# Substitutions in a minibinder against a plant MAP kinase kinase

The target is a mitogen-activated protein kinase kinase from Mesangiospermae.

Target sequence: MEYIDMGTLETLAKNGVSLSEQLLSKICYQVLSGLEYLHSHKIIHRDLKPSNILIDSKMDVKISDFGVSKIMQRTLDPCNSYVGTCAYMSPERFDPDTYGSNYDGYAGDIWSLGLTLLELYMGHFPYLAPGQRPDWATLMCAICIGEPPRLPDGASESFRSFIDCCLQKDSSRRWSATQLLSHSFVSSVGRK

Starting binder: SSPAMERVFAINREVLRLIRAGESQEVILDFLRRELRENERLGRGFVAMVIREYIEWVKRNIQ

Folding the sequences together gives this model.
């Protein structure tokens, strides 16, 4: 089943394809269900990003346990590999003294989810201009010093609220996976 | 994480600390140039490349 139809969400982002809110809501619900399961069993994913989210032709979504990411890392330039590994990390991973008095890996996963959804909606990585190649300093300074990226004009208030609940610099202000499953952006998907 | 990534994170933390402390461009560049020299001496090519990126960023963005 998974083998024949499985692709990653990274492929969609690399093609500059922007995903609709309706599709993202369905993807988000399934990713959140997976995260809530992991977190309830005291497991932190630590590497949530488009290349670790698998989707098939039936729109069934699964979180990968790092296999795809490791394969890609072996074939990438070491510089690009390190940037790609760290780009979705929450600010407190780089600057714990400023943004989190007690690192909360569960909240780190939520940041990574928010950034992933924002990227899929925008069609490019939020901290960079479309087509801009990342360098370490630009990325780290944007994540750690800058404000969280925001949805562009035209996005629904529900989606904007969801992203704001994920992309808080202070990890203690992020919603849990359980709370996010109740958020209006995804709660209608889980009905019926 | 790898030793190279831990070294990059440590450099990142110090650059951020200096920026938030309001230190001048020259103070921050002095730190980065010392780190570059040390990491080049130790053959740490990846870490040196990251430090060069920080030097250029600081030149463009810090007064």
């Amino acid at each position: 089943m998974e083998y024949i139809d499985m692709g990653t969400l990274e492929t969609l982002a690399k093609n500059g394809v922007s995903l609709s809110e309706q599709l993202l809501s369905k993807i988000c619900y399934q990713v959140l269900s997976g995260l809530e399961y992991l977190h309830s069993h005291k497991i932190i994913h630590r590497d949530l990003k488009p290349s670790n989210i698998l989707i098939d032709s039936k729109m069934d979504v699964k979180i990968s346990d790092f296999g795809v990411s490791k394969i890609m890392q072996r074939t990438l330039d070491p510089c690009n590999s390190y940037v790609g590994t760290c780009a979705y990390m929450s600010p407190e991973r780089f600057d714990p003294d400023t943004y989190g008095s007690n690192y909360d890996g569960y909240a780190g996963d939520i940041w990574s989810l928010g950034l992933t959804l924002l990227e899929l909606y925008m069609g490019h990585f939020p901290y960079l201009a479309p087509g801009q190649r990342p360098d370490w300093a630009t990325l780290m300074c944007a994540i750690c010093i800058g404000e969280p990226p925001r949805l562009p004009d035209g996005a629904s208030e529900s989606f904007r609220s969801f992203i704001d609940c994920c992309l808080q610099k202070d990890s203690s202000r992020r919603w849990s996976a359980t709370q996010l499953l109740s958020h209006s952006f995804v709660s209608s998907v889980g009905r019926k | 994480s790898s030793p190279a990534m831990e070294r990059v994170f440590a450099i990142n933390r110090e650059v951020l600390r200096l920026i938030r402390a309001g230190e001048s461009q020259e103070v921050i560049l002095d730190f980065l140039r010392r780190e570059l020299r040390e990491n080049e001496r130790l053959g740490r090519g990846f870490v040196a490349m990251v430090i060069r990126e920080y030097i250029e960023w600081v030149k463009r963005n810090i007064q």

All structures and binding effects here are computed rather than measured, so they may be mistaken.

## 1. W57M

The binder's Trp57, on helix 3, rests against the target's Ala137, Thr138 and Cys141. With methionine there, predicted affinity falls. The variant has no reliable modelled pose, but a thin, flexible chain probably covers this helical surface less well than a broad indole.

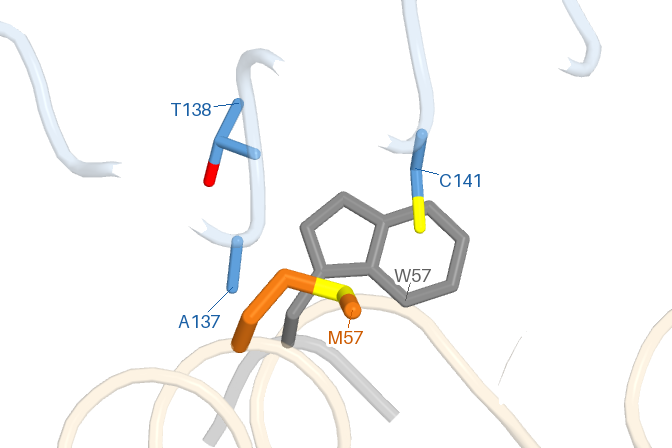
W57M, with the old side chain in gray, the new one in orange, and target Ala137, Thr138 and Cys141 in blue. Dashes in these pictures mark polar contacts in a single prediction; the discussion ignores those that don't recur across predictions.

## 2. N12F

Asn12, on binder helix 1, touches the target's Met140. Phenylalanine is predicted to be neutral, so the starting design remains the incumbent. The ring reaches target Phe94, Met140, Cys141 and Cys144, while binder Phe9 picks up Met140 and binder Trp57 loses target Thr138. The contacts don't explain why the added packing brings no net gain.

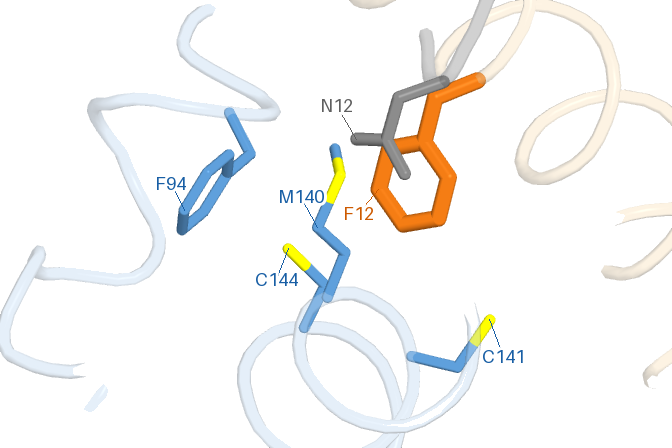
N12F with target Phe94, Met140, Cys141 and Cys144.

## 3. Y54L

On helix 3, the binder's Tyr54 lies against target Trp136 and Ala137. Swapping it for leucine is expected to hurt. No dependable complex emerges; perhaps the smaller side chain leaves space that nothing else in this design fills.

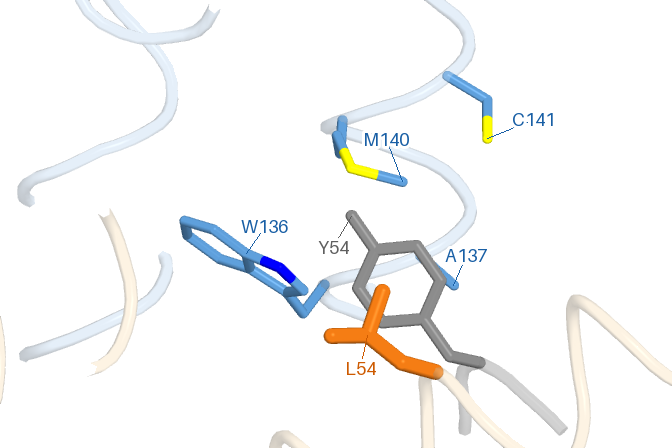
Y54L beside target Trp136, Ala137, Met140 and Cys141.

## 4. Y54M

Methionine now replaces the same tyrosine next to target Trp136 and Ala137. By the model, this variant is less likely to bind. Its placement is uncertain, but flexibility alone seems not to make up for the ring's bulk.

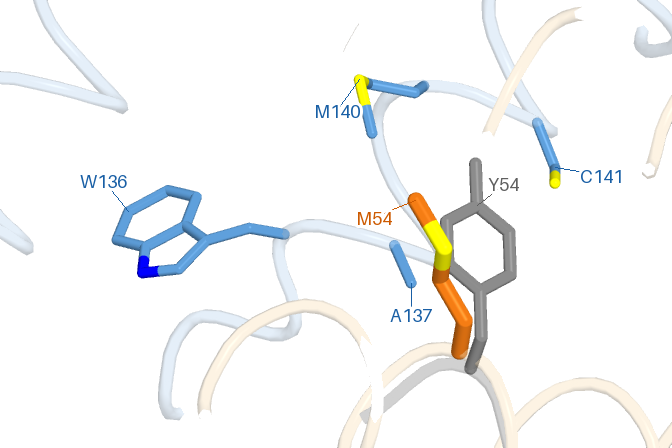
Y54M beside target Trp136, Ala137, Met140 and Cys141.

## 5. M5Y

Met5, early in binder helix 1, contacts target Tyr82 and Trp136. Predicted affinity rises with tyrosine, and M5Y joins the incumbent. The new ring touches only Tyr82, so the gain may reflect a favorable aromatic pairing, though the contacts don't settle it.

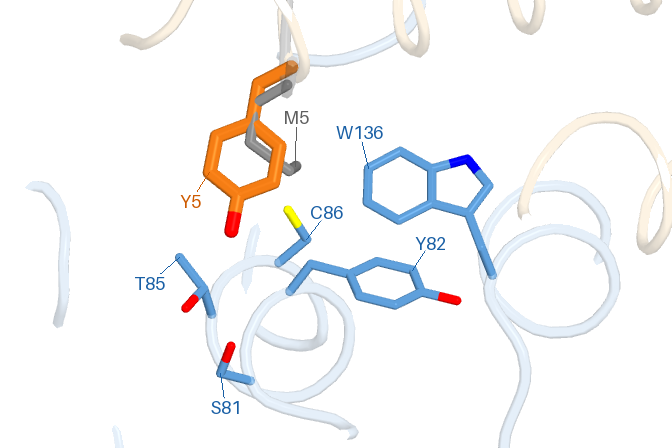
M5Y near target Tyr82, Thr85, Cys86 and Trp136.

## 6. F9G and Y54W

Binder Phe9, on helix 1, nestles against target Cys86, Phe94 and Trp136. Binder Tyr54 touches target Ala137 and Trp136, and now also hydrogen-bonds to the latter. Together the substitutions are predicted to be strongly deleterious, and the model cannot place the binder with confidence. Glycine removes a hydrophobic side chain and favors helices poorly, while tryptophan may crowd its neighbors; either could be responsible.

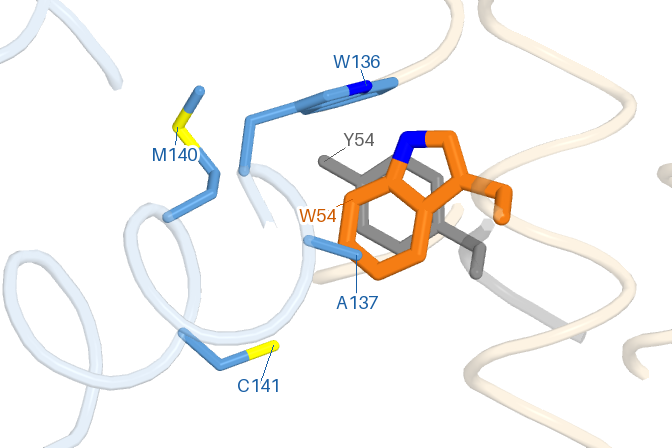
Y54W with target Trp136, Ala137, Met140 and Cys141.

## 7. Y54L

Leucine is tried at binder position 54 with M5Y present, where tyrosine contacts target Ala137 and hydrogen-bonds to Trp136. Predicted affinity decreases sharply. There is no trustworthy pose, but losing a hydrogen bond along with the ring could explain the steeper cost here.

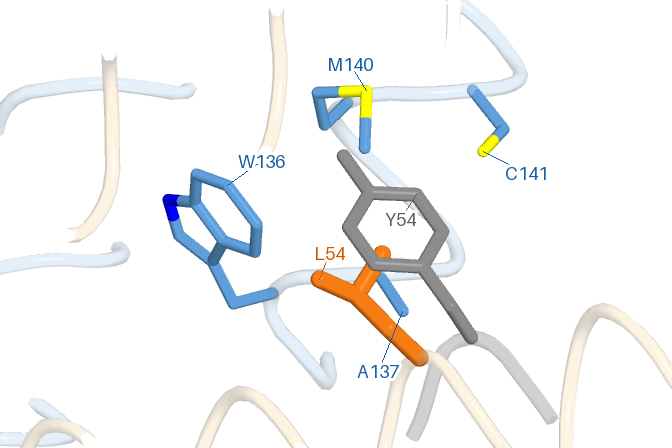
Y54L near target Trp136, Ala137, Met140 and Cys141.

## 8. V50L and R60N

Both positions are on binder helix 3: Val50 sits against target Tyr82 and Trp136, while Arg60 only grazes target Thr138. The pair is expected to hurt badly, and the bound arrangement is unresolved. Leucine may be too large for the space beside those rings, although its effect can't be separated from that of R60N.

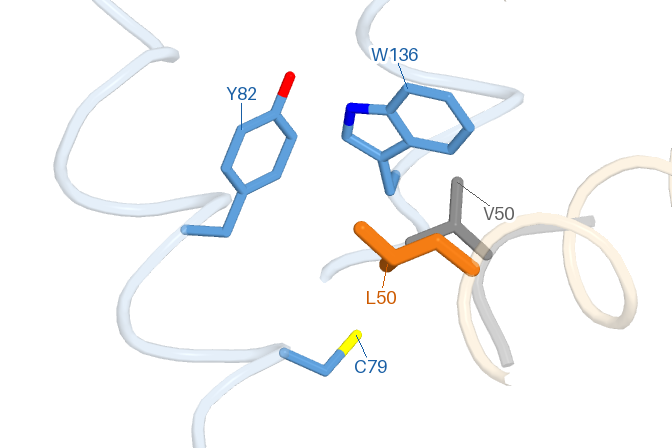
V50L with target Cys79, Tyr82 and Trp136.

## 9. F9I

This substitution changes only binder Phe9, the ring lying against target Cys86, Phe94 and Trp136. The model makes the variant much less likely to bind and offers no reliable pose. Short, branched isoleucine probably cannot match a flat ring's reach among the target's aromatics.

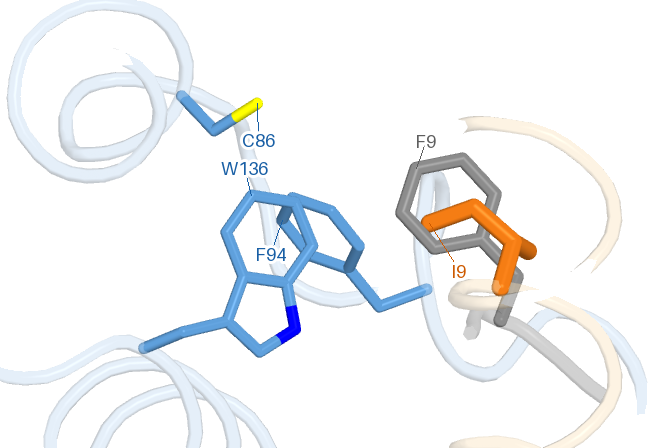
F9I among target Cys86, Phe94 and Trp136.

## 10. E53F

Binder Glu53, on helix 3, hydrogen-bonds to target Tyr82 and the backbone of Trp136, while lying against the target's similarly negative Asp135. With phenylalanine, predicted affinity falls steeply. The new contacts are unknown, but a bulky ring that cannot make those hydrogen bonds plausibly costs more than removing the charge saves.

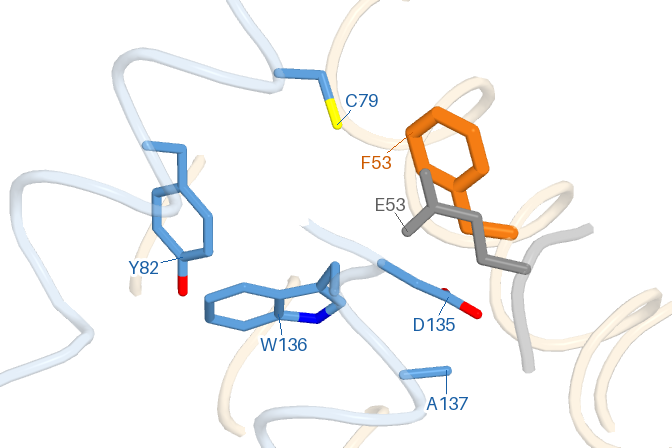
E53F near target Tyr82, Asp135 and Trp136.

## 11. Y54L and W57Y

Neighboring binder aromatics change together: Tyr54, which meets target Trp136 and Ala137, and Trp57, which covers target Ala137, Thr138 and Cys141. The combination is predicted to be highly deleterious, with no well-defined complex. Y54L alone already does similar damage in this background, so little can be concluded about W57Y.

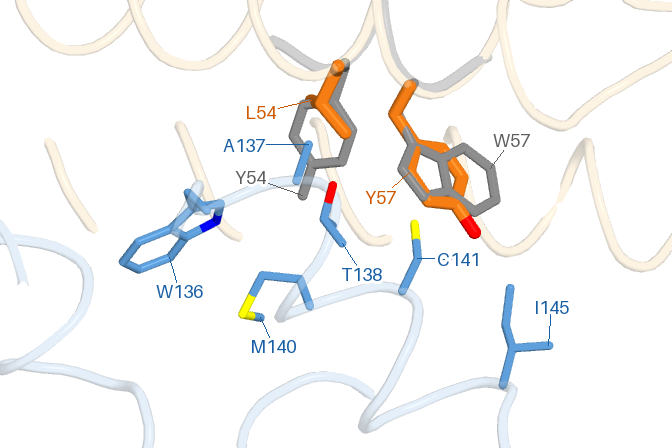
Y54L and W57Y facing target Trp136, Ala137, Thr138 and Cys141.

## 12. E53Q

Glutamine replaces binder Glu53, which sits by target Asp135 and hydrogen-bonds to target Tyr82 and the Trp136 backbone. The substitution is expected to help, and the incumbent now carries M5Y and E53Q.

Gln53 loses the bond to Tyr82 but keeps the backbone bond and the contact with Asp135. The likely advantage is that an amide removes charge repulsion while preserving shape and hydrogen bonding, whereas phenylalanine only removes the charge.

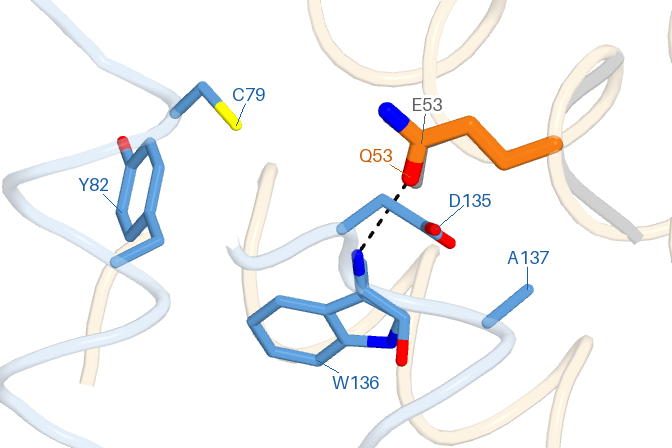
E53Q near target Tyr82, Asp135 and Trp136.

## 13. F9R and L16K

On binder helix 1, Phe9 contacts target Cys86, Phe94 and Trp136, and Leu16 contacts target Asp95, Cys144 and Ile145. Predicted affinity decreases greatly when both become positively charged. No pose is dependable, but burying charges against mostly nonpolar surface is probably costly, even with Asp95 nearby. Neither substitution is isolated here.

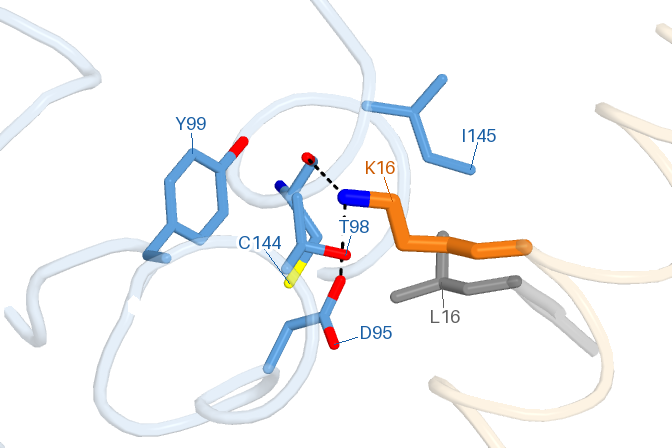
L16K with target Asp95, Cys144 and Ile145.

## 14. N12F and Y54L

In the incumbent, Asn12 only brushes target Phe94, Met140 and Cys144, while Tyr54 rests on target Trp136, Ala137 and Cys141. Predicted affinity increases greatly, and both substitutions are carried forward.

Phe12 settles against target Phe94, Met140, Cys141 and Cys144, and Leu54 keeps only Ala137. Nearby, binder Val8 shifts from target Trp136 to Met140, binder Phe9 trades target Cys86 for Met89 and Met140, and binder Tyr5 leaves target Tyr82.

Alone, N12F is predicted to be neutral and Y54L deleterious, which suggests complementary packing: leucine may make room for the new ring, which in turn takes over Cys141 from tyrosine. Neither is tried singly alongside E53Q, however, so the background may also contribute.

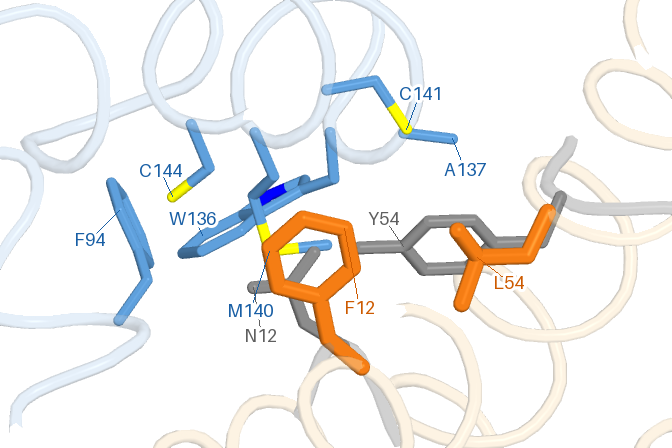
N12F and Y54L with target Phe94, Ala137, Met140, Cys141 and Cys144.

## 15. L16Y and R20H

Binder Leu16 touches target Asp95 and Ile145. One turn along helix 1, Arg20 forms a salt bridge with Asp95 and hydrogen-bonds to target Thr98 and Tyr99. By the model, the double variant is far less likely to bind.

Tyr16 meets target Asp95, Pro96 and Cys144, but His20 makes no lasting contact. Binder Arg13 gives up target Asp95 and its hydrogen bond to the Phe94 backbone, moving to Pro96 and Tyr99, and binder Tyr5 switches from target Trp136 to Tyr82. The lost polar network is a likely cause, and both substitutions may share in it.

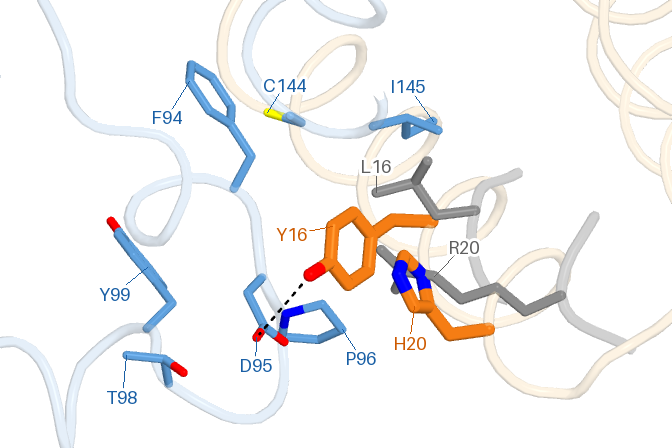
L16Y and R20H near target Asp95, Pro96, Thr98, Tyr99 and Cys144.

## 16. E26Q

Glu26, on binder helix 2, has no persistent contact with the target. Predicted affinity is essentially unchanged with glutamine, and the incumbent stays. Gln26 is also out of contact, so unlike at position 53, there is presumably no repulsion from the target to relieve.

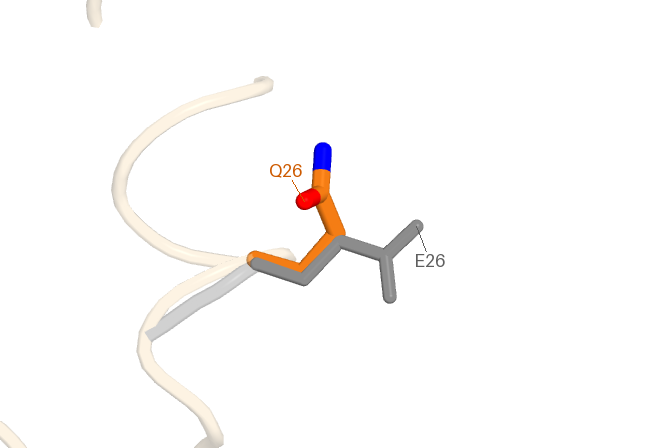
E26Q, with no target residue close enough to draw.

## What this target wants

The best design carries M5Y, N12F, E53Q and Y54L. It has a confidently modelled interface, and its predicted affinity is far above that of the start.

Final binder: SSPAYERVFAIFREVLRLIRAGESQEVILDFLRRELRENERLGRGFVAMVIRQLIEWVKRNIQ

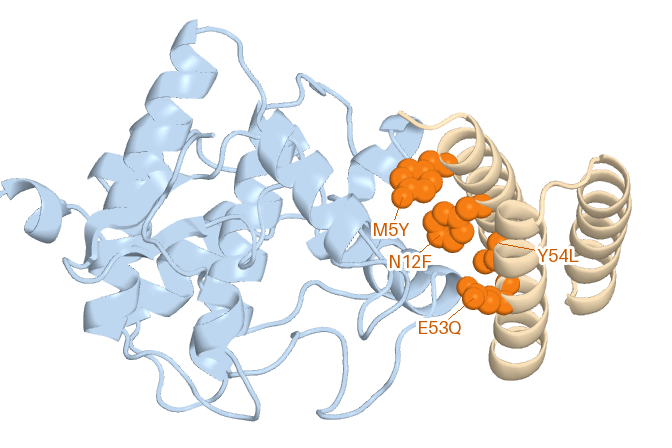
The final complex, with the target in pale blue, the binder in pale orange and the substituted side chains as orange spheres.

The predictions favor aromatics at binder positions 5, 9 and 12 on helix 1, covering the target's hydrophobic surface around Phe94, Trp136 and Met140. Phe12 is favored together with the smaller Leu54; with asparagine at 12, tyrosine is preferred at 54. Further along, they favor keeping Leu16 against target Ile145 and Arg20 engaged with target Asp95, Thr98 and Tyr99, though neither position is varied alone.

On helix 3, the predictions favor a neutral hydrogen-bonding side chain at 53, beside target Asp135, and tryptophan at 57, over target Cys141. Compact Val50 against target Trp136 also looks worth keeping, on weaker evidence. They argue against replacing the ring at 9, putting a negative charge or bulky hydrophobe at 53, and shrinking 54 without adding bulk at 12.